# A nanobody against the tryptophan loop of a bacterial RNA-binding protein

A tryptophan, set in a loop just beyond a helix, is the most distinctive residue of this site. The target is an RNA-binding protein from Bacteroidota, possibly a single domain of it, and the binder is a nanobody. Every structure and every effect on binding described here comes from computation rather than experiment.

Target sequence: MRLMVSSLPADFDKYALQRLFSPFGWVSFAKVYYDPITMRSTRKGLVEMEDPAQARAAMEALQGRMLGQNPLKIKEAKEKQ

Starting nanobody: QVQLQESGGGLVQAGDSLRLSCAASGRTISDLQMGWFRQAPGKEREFVAASYANTFYADSVKGRFTISRNNAKNTVYLQMNSLKPEDTAVYYCVAGELYPPPGRRPRYDDFYWGQGTQVTVSS

Predicted complex (target, then binder):
């Protein structure tokens, strides 16, 4: 199950994102999106968790969490590529 | 550079118990998410158990399997109780990086897989 994560801290990398979700189950991958010109984080990431029940538990627990100045936003990503 | 070696697989009867071990080298497991996956013939690989801050299990093994760690031995275990024929599979130990590895290797995935150990449960 893939989760779209927004409002990440600017210094969050894929490993920080993975550490954030790993307490809820197995994280099969994590990615943070960067602006290719500025090299700055877009503050958006994608997390895939192997078990959908673990992914839903993570989403419920982390929704609105304050890691920076804005509350974390998490939604289920549509299946794609 | 994490190497994982599973052991403890074998042929057992339904209802039996078996303990798998996964010895890690190259990194301390305290810095890794550790997990077990399995693959039955003709099926896709499936999640079994995970350990980091908490432990997690697939619904099909919950209450029967227990993942644990011995950080001093750098080893992860899977205790499998009340085994069923449906548990027959190759079991893989898997580790995931939680911090940037030294030397910064460009990799598509930061996961390390063991070679697997066969568990066969006859009815």
């Amino acid at each position: 199950m893939r989760l779209m994560v927004s409002s990440l801290p600017a210094d969050f990398d894929k490993y920080a994102l993975q550490r954030l979700f790993s307490p809820f189950g197995w994280v099969s991958f994590a990615k943070v999106y960067y602006d290719p010109i500025t090299m700055r984080s877009t503050r958006k990431g994608l997390v895939e968790m192997e078990d959908p029940a673990q992914a839903r538990a993570a989403m419920e627990a982390l929704q609105g969490r304050m890691l920076g100045q804005n509350p974390l936003k998490i939604k289920e990503a549509k299946e794609k590529q | 550079q994490v190497q994982l070696q599973e052991s403890g697989g074998g042929l057992v009867q339904a209802g039996d118990s078996l303990r798998l071990s996964c010895a890690a080298s190259g990194r301390t497991i305290s810095d890794l998410q550790m997990g077990w996956f399995r693959q039955a013939p003709g099926k896709e690989r499936e999640f079994v158990a995970a350990s980091y801050a908490n432990t997690f299990y697939a619904d099909s093994v919950k209450g029967r399997f227990t993942i644990s760690r011995n950080n001093a031995k750098n080893t992860v275990y899977l205790q499998m109780n009340s085994l069923k024929p449906e548990d027959t599979a190759v079991y893989y130990c898997v580790a995931g990086e939680l911090y940037p590895p030294p030397g910064r290797r460009p990799r598509y995935d930061d996961f390390y897989w063991g070679q697997g150990t066969q568990v066969t449960v006859s009815s």

Numbering is sequential along each chain and follows no antibody scheme. In the starting model, the target's Trp26 lies against the binder's Gln33, Phe37, Phe47, Ala50, Val94 and Phe111. CDR2 covers the target's Ser22 to Gly25, while CDR3 runs along the helix bearing Tyr15, Gln18 and Arg19. Each candidate is made from the running best and compared with it, and edited residues always belong to the binder.

## CDR2 and the end of the helix

If Phe56 is changed to Asn in CDR2 and Pro106 to Ser in CDR3, binding is likely to be better. Phe56 rests on the target's Pro23, Phe24, Gly25 and Gln54. Asn56 keeps to Phe24 and Gly25 and hydrogen-bonds to their backbone, which a phenyl ring cannot do, while the backbone of the binder's Tyr57 gains a bond to Gln54. Position 106 has no steady contact before or after. The edits cannot be credited separately here, and both enter the running best.

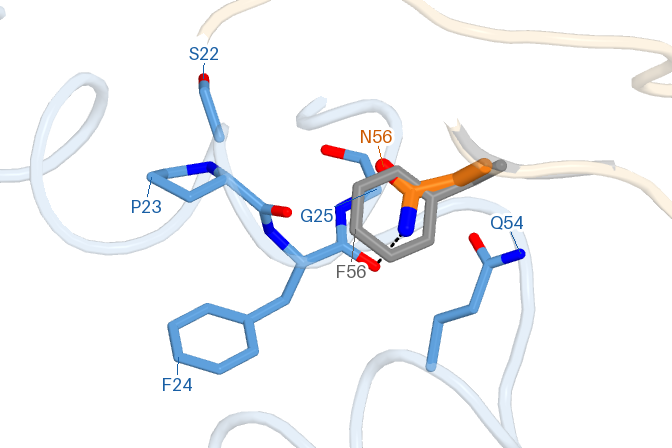
Phe56 to Asn beside the target's Pro23, Phe24, Gly25 and Gln54, with the old side chain gray, the new one orange and target residues blue. Here and below, any dashes link polar atoms that lie close in one sampled model; the discussion ignores those that don't recur across predictions.

Under Tyr52 to Ser in CDR2 and Tyr99 to Ala in CDR3, the predicted interface becomes weaker. Ser52 bonds to the backbone of the target's Ser22 but gives up the ring's contact with Pro23, and Ala99 only grazes Arg19, against which the tyrosine lies. The binder's Gln33 also loses its bond to the Ser22 side chain. Small gains elsewhere apparently do not repay the lost aromatic surface.

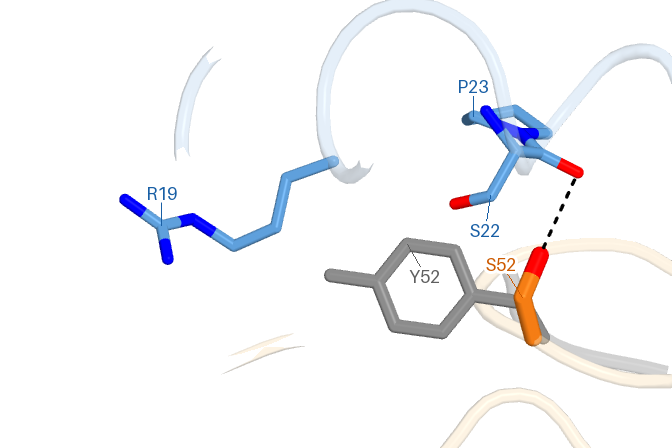
Tyr52 to Ser near the target's Arg19, Ser22 and Pro23.

## The surroundings of Trp26

Following Gly35 to Leu in CDR1 and Phe111 to His in CDR3, predicted binding is greatly reduced. Gly35 just brushes the target's Trp26, and Phe111 lies against Trp26 and Ser28. The candidate has no reliable pose, so its contacts are unknown. Leucine may crowd the tryptophan, but either edit could be responsible.

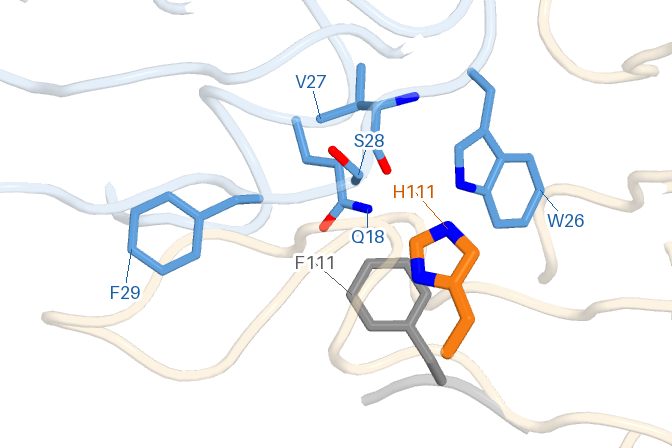
Phe111 to His, laid onto the earlier pose, near the target's Trp26, Val27 and Ser28.

## CDR3 along the helix and CDR2 at its end

If Tyr99 is changed to Val, binding is likely to be much poorer. The tyrosine lies against the target's Arg19, and without it the binder cannot be placed with confidence. A broad ring suits arginine's long chain and flat, charged tip, and neither valine nor the earlier alanine offers such a face.

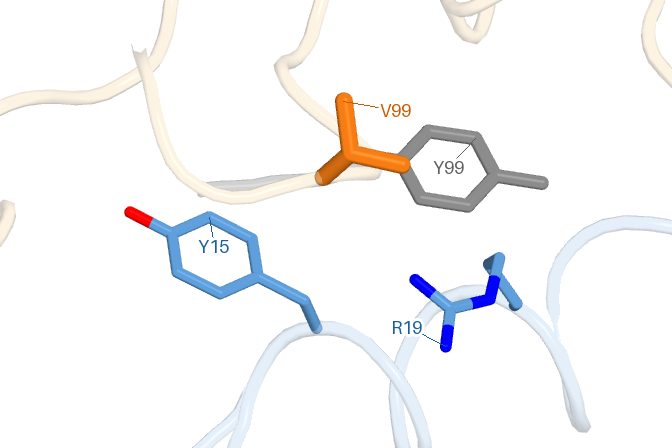
Tyr99 to Val near the target's Tyr15 and Arg19.

Under Pro101 to Lys, the modelled interface becomes much weaker, and the pose is uncertain. In the running best, Pro101 makes only glancing contact with the target's Tyr15. Its value may lie instead in stiffening CDR3, which a flexible lysine would not do.

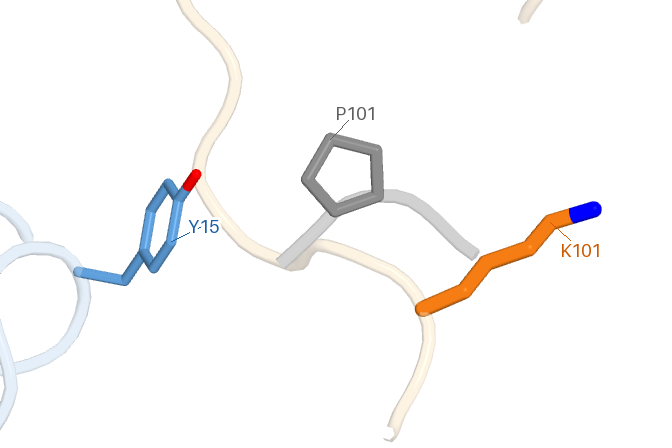
Pro101 to Lys beside the target's Tyr15.

Following Asn54 to Ala in CDR2 and Leu98 to Ile in CDR3, predicted binding is reduced, with no dependable pose. Alanine cannot replace the asparagine's hydrogen bond to the backbone of the target's Pro23. Leu98 fits against Gln18 and Arg19 and bonds to Arg19 through its backbone, an arrangement that isoleucine's earlier branch might disturb. The effects cannot be separated.

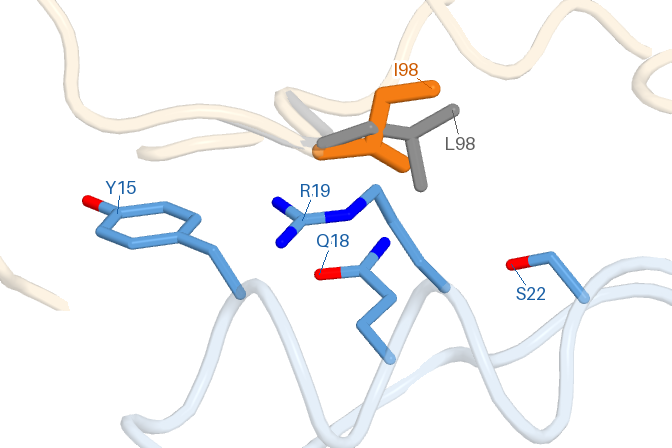
Leu98 to Ile near the target's Tyr15, Gln18, Arg19 and Ser22.

If Glu97 is changed to Gln, binding is likely to be much poorer. Glu97 hardly meets the target's Tyr15 and Gln18, and the candidate yields no trustworthy pose, so contacts do not explain the loss. The negative charge may be useful near the target's Lys14 and Arg19.

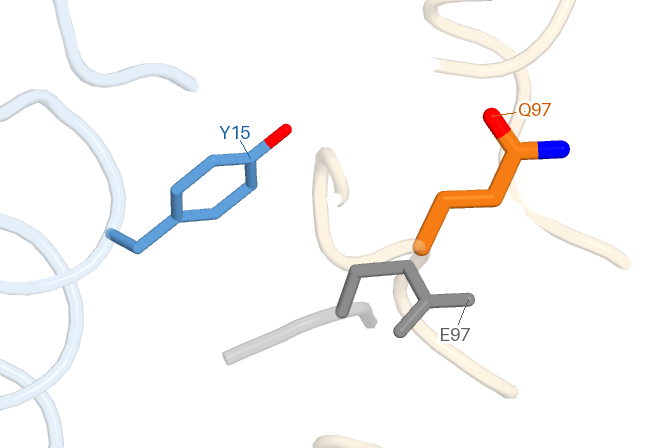
Glu97 to Gln beside the target's Tyr15.

Under Asn56 to Met, the interface is expected to become much weaker, and the binder's placement is unresolved. Like the original phenylalanine, methionine cannot reproduce the asparagine's bonds to the backbone of the target's Phe24 and Gly25. This spot seems to prefer a compact polar group.

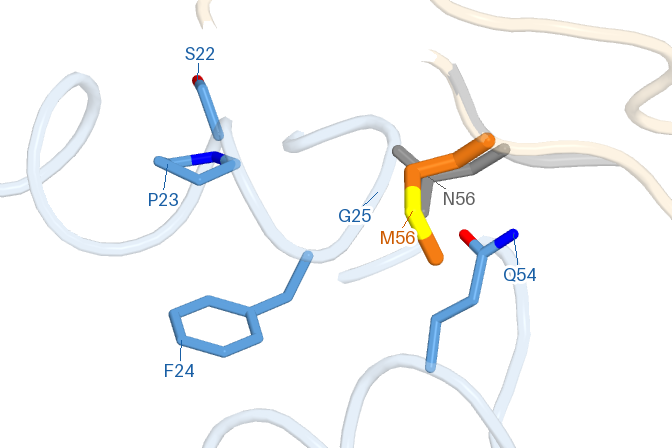
Asn56 to Met near the target's Pro23, Phe24, Gly25 and Gln54.

## The Trp26 pocket and the neighbouring helix

Following Met34 to Gln in CDR1 and Phe111 to Val, predicted binding is greatly reduced, and no credible pose emerges. Valine has less reach than phenylalanine toward the target's Trp26 and Ser28. Met34 scarcely contacts Trp26, but this position usually points into a nanobody's core, where a polar group could be disruptive. Neither explanation is isolated.

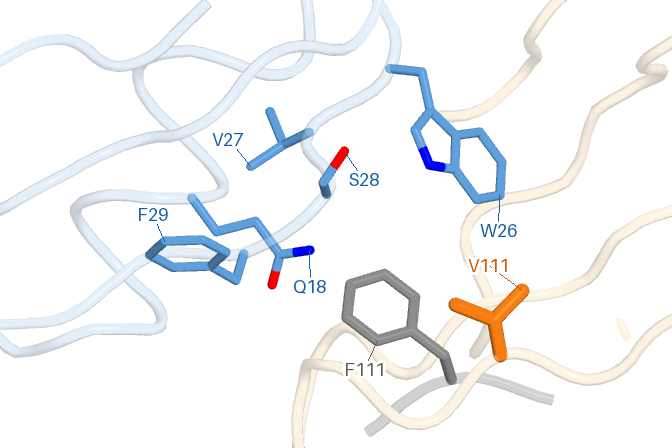
Phe111 to Val near the target's Trp26, Val27 and Ser28.

If Ala50 is changed to Leu in CDR2 and Phe111 to Tyr, binding is likely to be much poorer. Both original residues touch the target's Trp26, and both replacements are larger. Crowding is plausible, though the pose is too uncertain to show it.

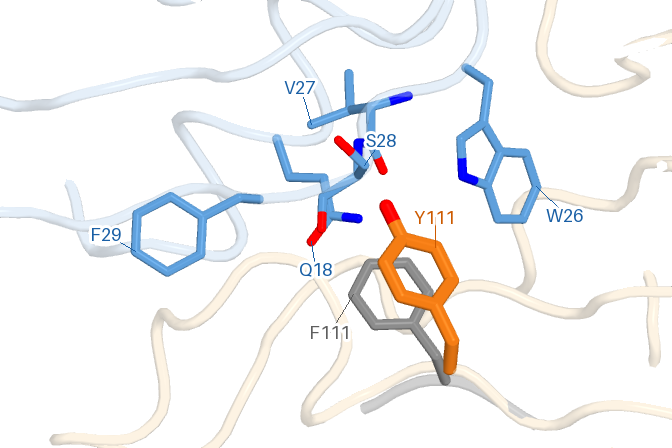
Phe111 to Tyr, laid onto the earlier pose, near the target's Trp26, Val27 and Ser28.

Under Leu98 to Tyr and Tyr99 to Gln, the computed interface becomes much weaker, without a convincing pose. The original pair covers the target's Gln18 and Arg19. A ring at 98 apparently cannot stand in for the one at 99, and every candidate lacking Tyr99 fares worse.

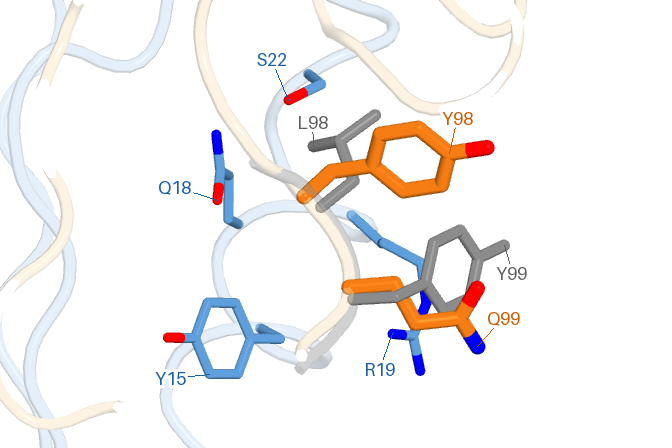
Leu98 to Tyr and Tyr99 to Gln near the target's Tyr15, Gln18 and Arg19.

Following Phe111 to Lys, predicted binding is greatly enhanced. Lysine retains the contacts with the target's Trp26 and Ser28 and adds a hydrogen bond to the backbone of Val27. The binder's Gln33 also settles against Ser22 and gains bonds to the backbone of Ser22 and Gly25. Lysine probably suits this position because its hydrocarbon stem can lie along the tryptophan while its amine reaches the main chain. The edit joins the running best.

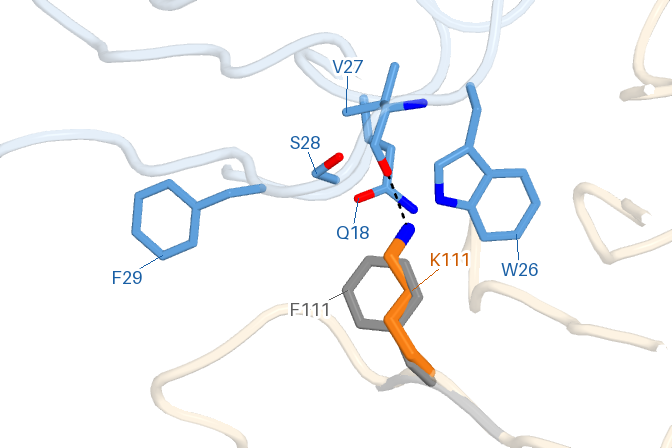
Phe111 to Lys near the target's Trp26, Val27 and Ser28.

If Tyr108 is changed to Asp in CDR3 and Lys111 to His, binding is likely to be poorer. Position 108 goes from no steady contact to a faint one with the target's Lys14. His111 keeps the lysine's contacts, including the Val27 bond, but the binder's Gln33 loosens from Ser22 and Asn56 loses a bond to the Pro23 backbone. The Val27 bond alone therefore seems insufficient, although Asp108 may share the blame.

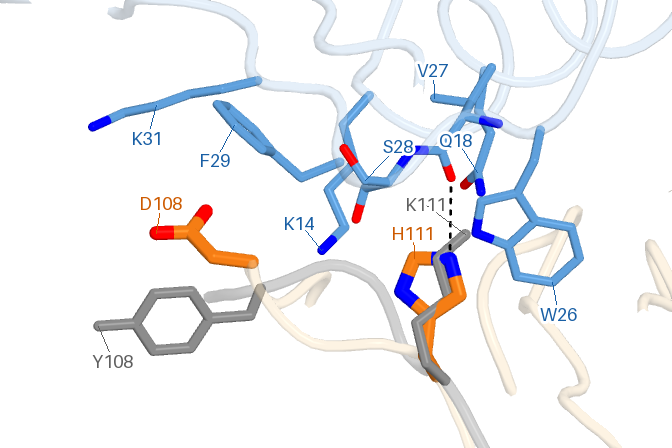
Lys111 to His and Tyr108 to Asp near the target's Lys14, Trp26, Val27 and Ser28.

## The base of CDR3

Under Gly96 to Arg, the predicted interface becomes much weaker. Glycine only skims the target's Gln18 and Trp26. Arginine presses on Trp26 and bonds to the Val27 backbone, while the binder's Lys111 loses both that bond and its contact with Ser28, suggesting competition for one spot. The binder's Gln33 also loses packing against Ser22, and its Asp59 approaches the like-charged Asp51 of the target.

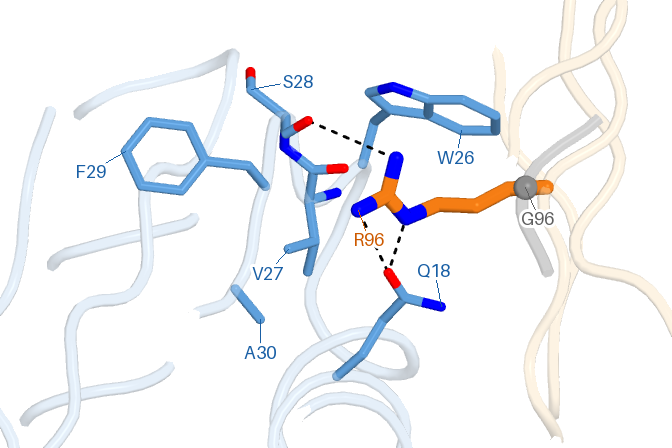
Gly96 to Arg near the target's Gln18, Trp26, Val27 and Ser28.

Following Gly96 to Ala, modelled binding is reduced. The methyl group meets the target's Trp26 and no contact is lost, so the contacts leave the result unexplained. Tight space, or a backbone shape that favors glycine, would fit both alanine and arginine.

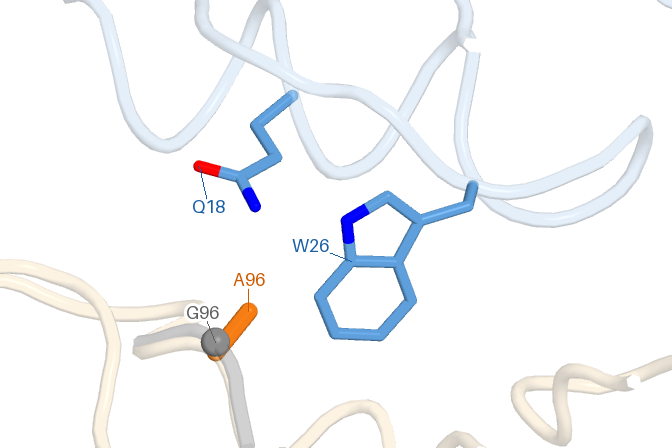
Gly96 to Ala beside the target's Gln18 and Trp26.

If Thr55 is changed to Ser in CDR2 and Gly96 to Arg, binding is likely to be poorer. Position 55 stays clear of the target. Arg96 lies on Trp26 and now bonds to the target's Gln18 and the backbone of Val27 and Ser28, but the binder's Lys111 and Gln33 lose the same contacts as before. The loss is milder than with arginine alone, yet the added bonds apparently fail to repay those displaced.

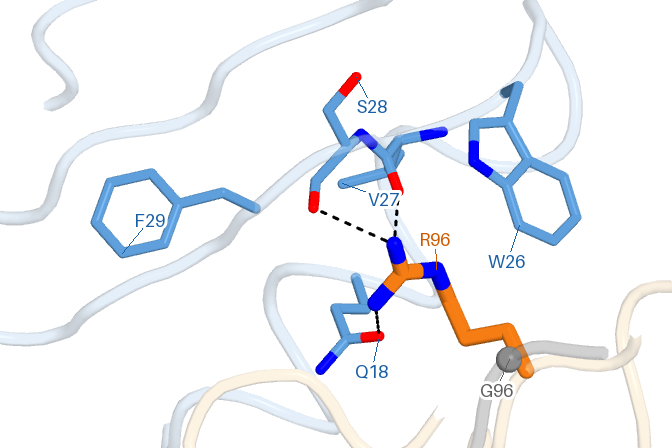
Gly96 to Arg near the target's Gln18, Trp26, Val27 and Ser28.

## The edges of the interface

Under Ser106 to Pro, which restores the starting residue, the interface is expected to become much weaker. Proline touches the target's Tyr15, where serine has no steady contact, but the binder's distant Asn56 loses its bond to the Pro23 backbone. Proline may reshape CDR3 and shift the whole binder. Ser106 may thus have contributed to the first candidate's gain.

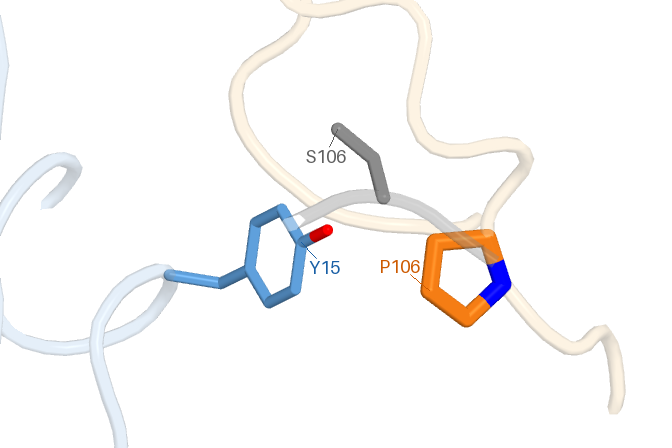
Ser106 to Pro beside the target's Tyr15, with the old binder laid onto the new pose.

Following Arg104 to Ser in CDR3, predicted binding is essentially unaltered. Neither residue makes lasting contact with the target, which probably explains the tolerance. The running best keeps arginine.

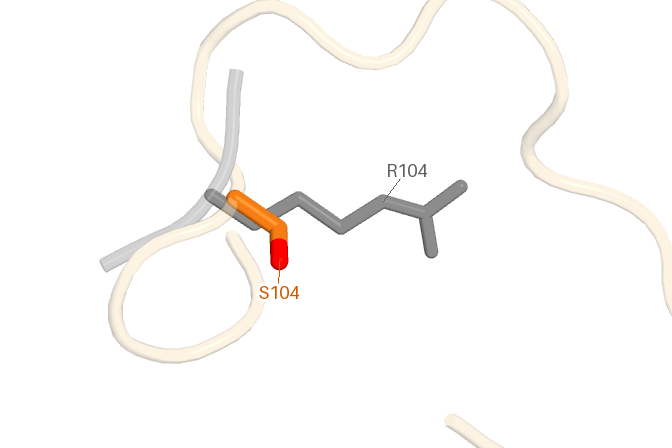
Arg104 to Ser, with no target residue close enough to be drawn.

If Tyr57 is changed to Glu in CDR2, binding is likely to be poorer. Its backbone bond to the target's Gln54 survives, and the binder's Phe47 and Ala50 gain contacts with Asp51 and Gly25, respectively. However, the binder's Gln33 loses its packing on Ser22 and its bonds to the Ser22 and Gly25 backbone, suggesting a less favorable seating.

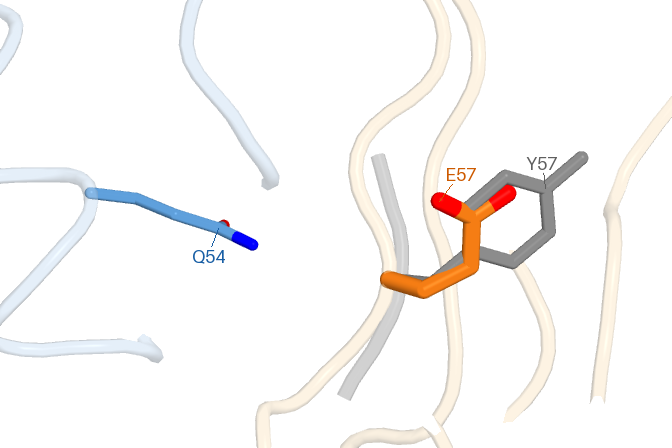
Tyr57 to Glu beside the target's Gln54.

## What the target asks of a binder

The best design overall carries Phe56 to Asn, Pro106 to Ser and Phe111 to Lys. It is predicted to bind far better than the starting nanobody, with moderate confidence in the modelled interface.

Final sequence: QVQLQESGGGLVQAGDSLRLSCAASGRTISDLQMGWFRQAPGKEREFVAASYANTNYADSVKGRFTISRNNAKNTVYLQMNSLKPEDTAVYYCVAGELYPPPGRRSRYDDKYWGQGTQVTVSS

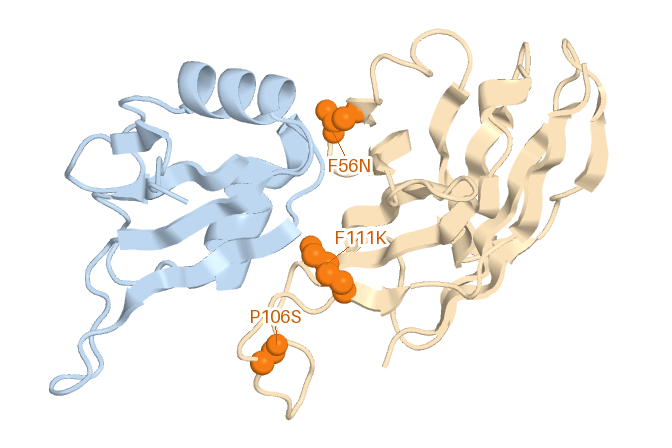
The whole final complex, with the target pale blue, the binder pale orange and the side chains that differ from the start as orange spheres.

The predictions favor a close-fitting hydrophobic pocket for the target's Trp26, formed by the binder's Phe37, Phe47, Ala50 and Val94, with glycine kept at 96. Around it, they favor polar side chains that reach the target's backbone from Ser22 to Val27: Gln33, Asn54, Asn56 and especially the long Lys111. Along the helix, they favor an aromatic ring at 99 against Arg19, with Tyr52 and Leu98 beside it and Pro100 and Asp110 meeting Tyr15. Several of these positions are edited only in pairs or not at all, so their roles rest largely on the modelled contacts.

The predictions disfavor methionine at 56, loss of the ring at 99, a side chain at 96 and, less certainly, added bulk at 35 or 50. They also favor keeping Tyr57, Glu97, Pro101 and Ser106, whose side chains make little direct contact. Against this target, a new contact appears to help only if the hydrogen bonds around Trp26 and the shape of CDR3 survive it.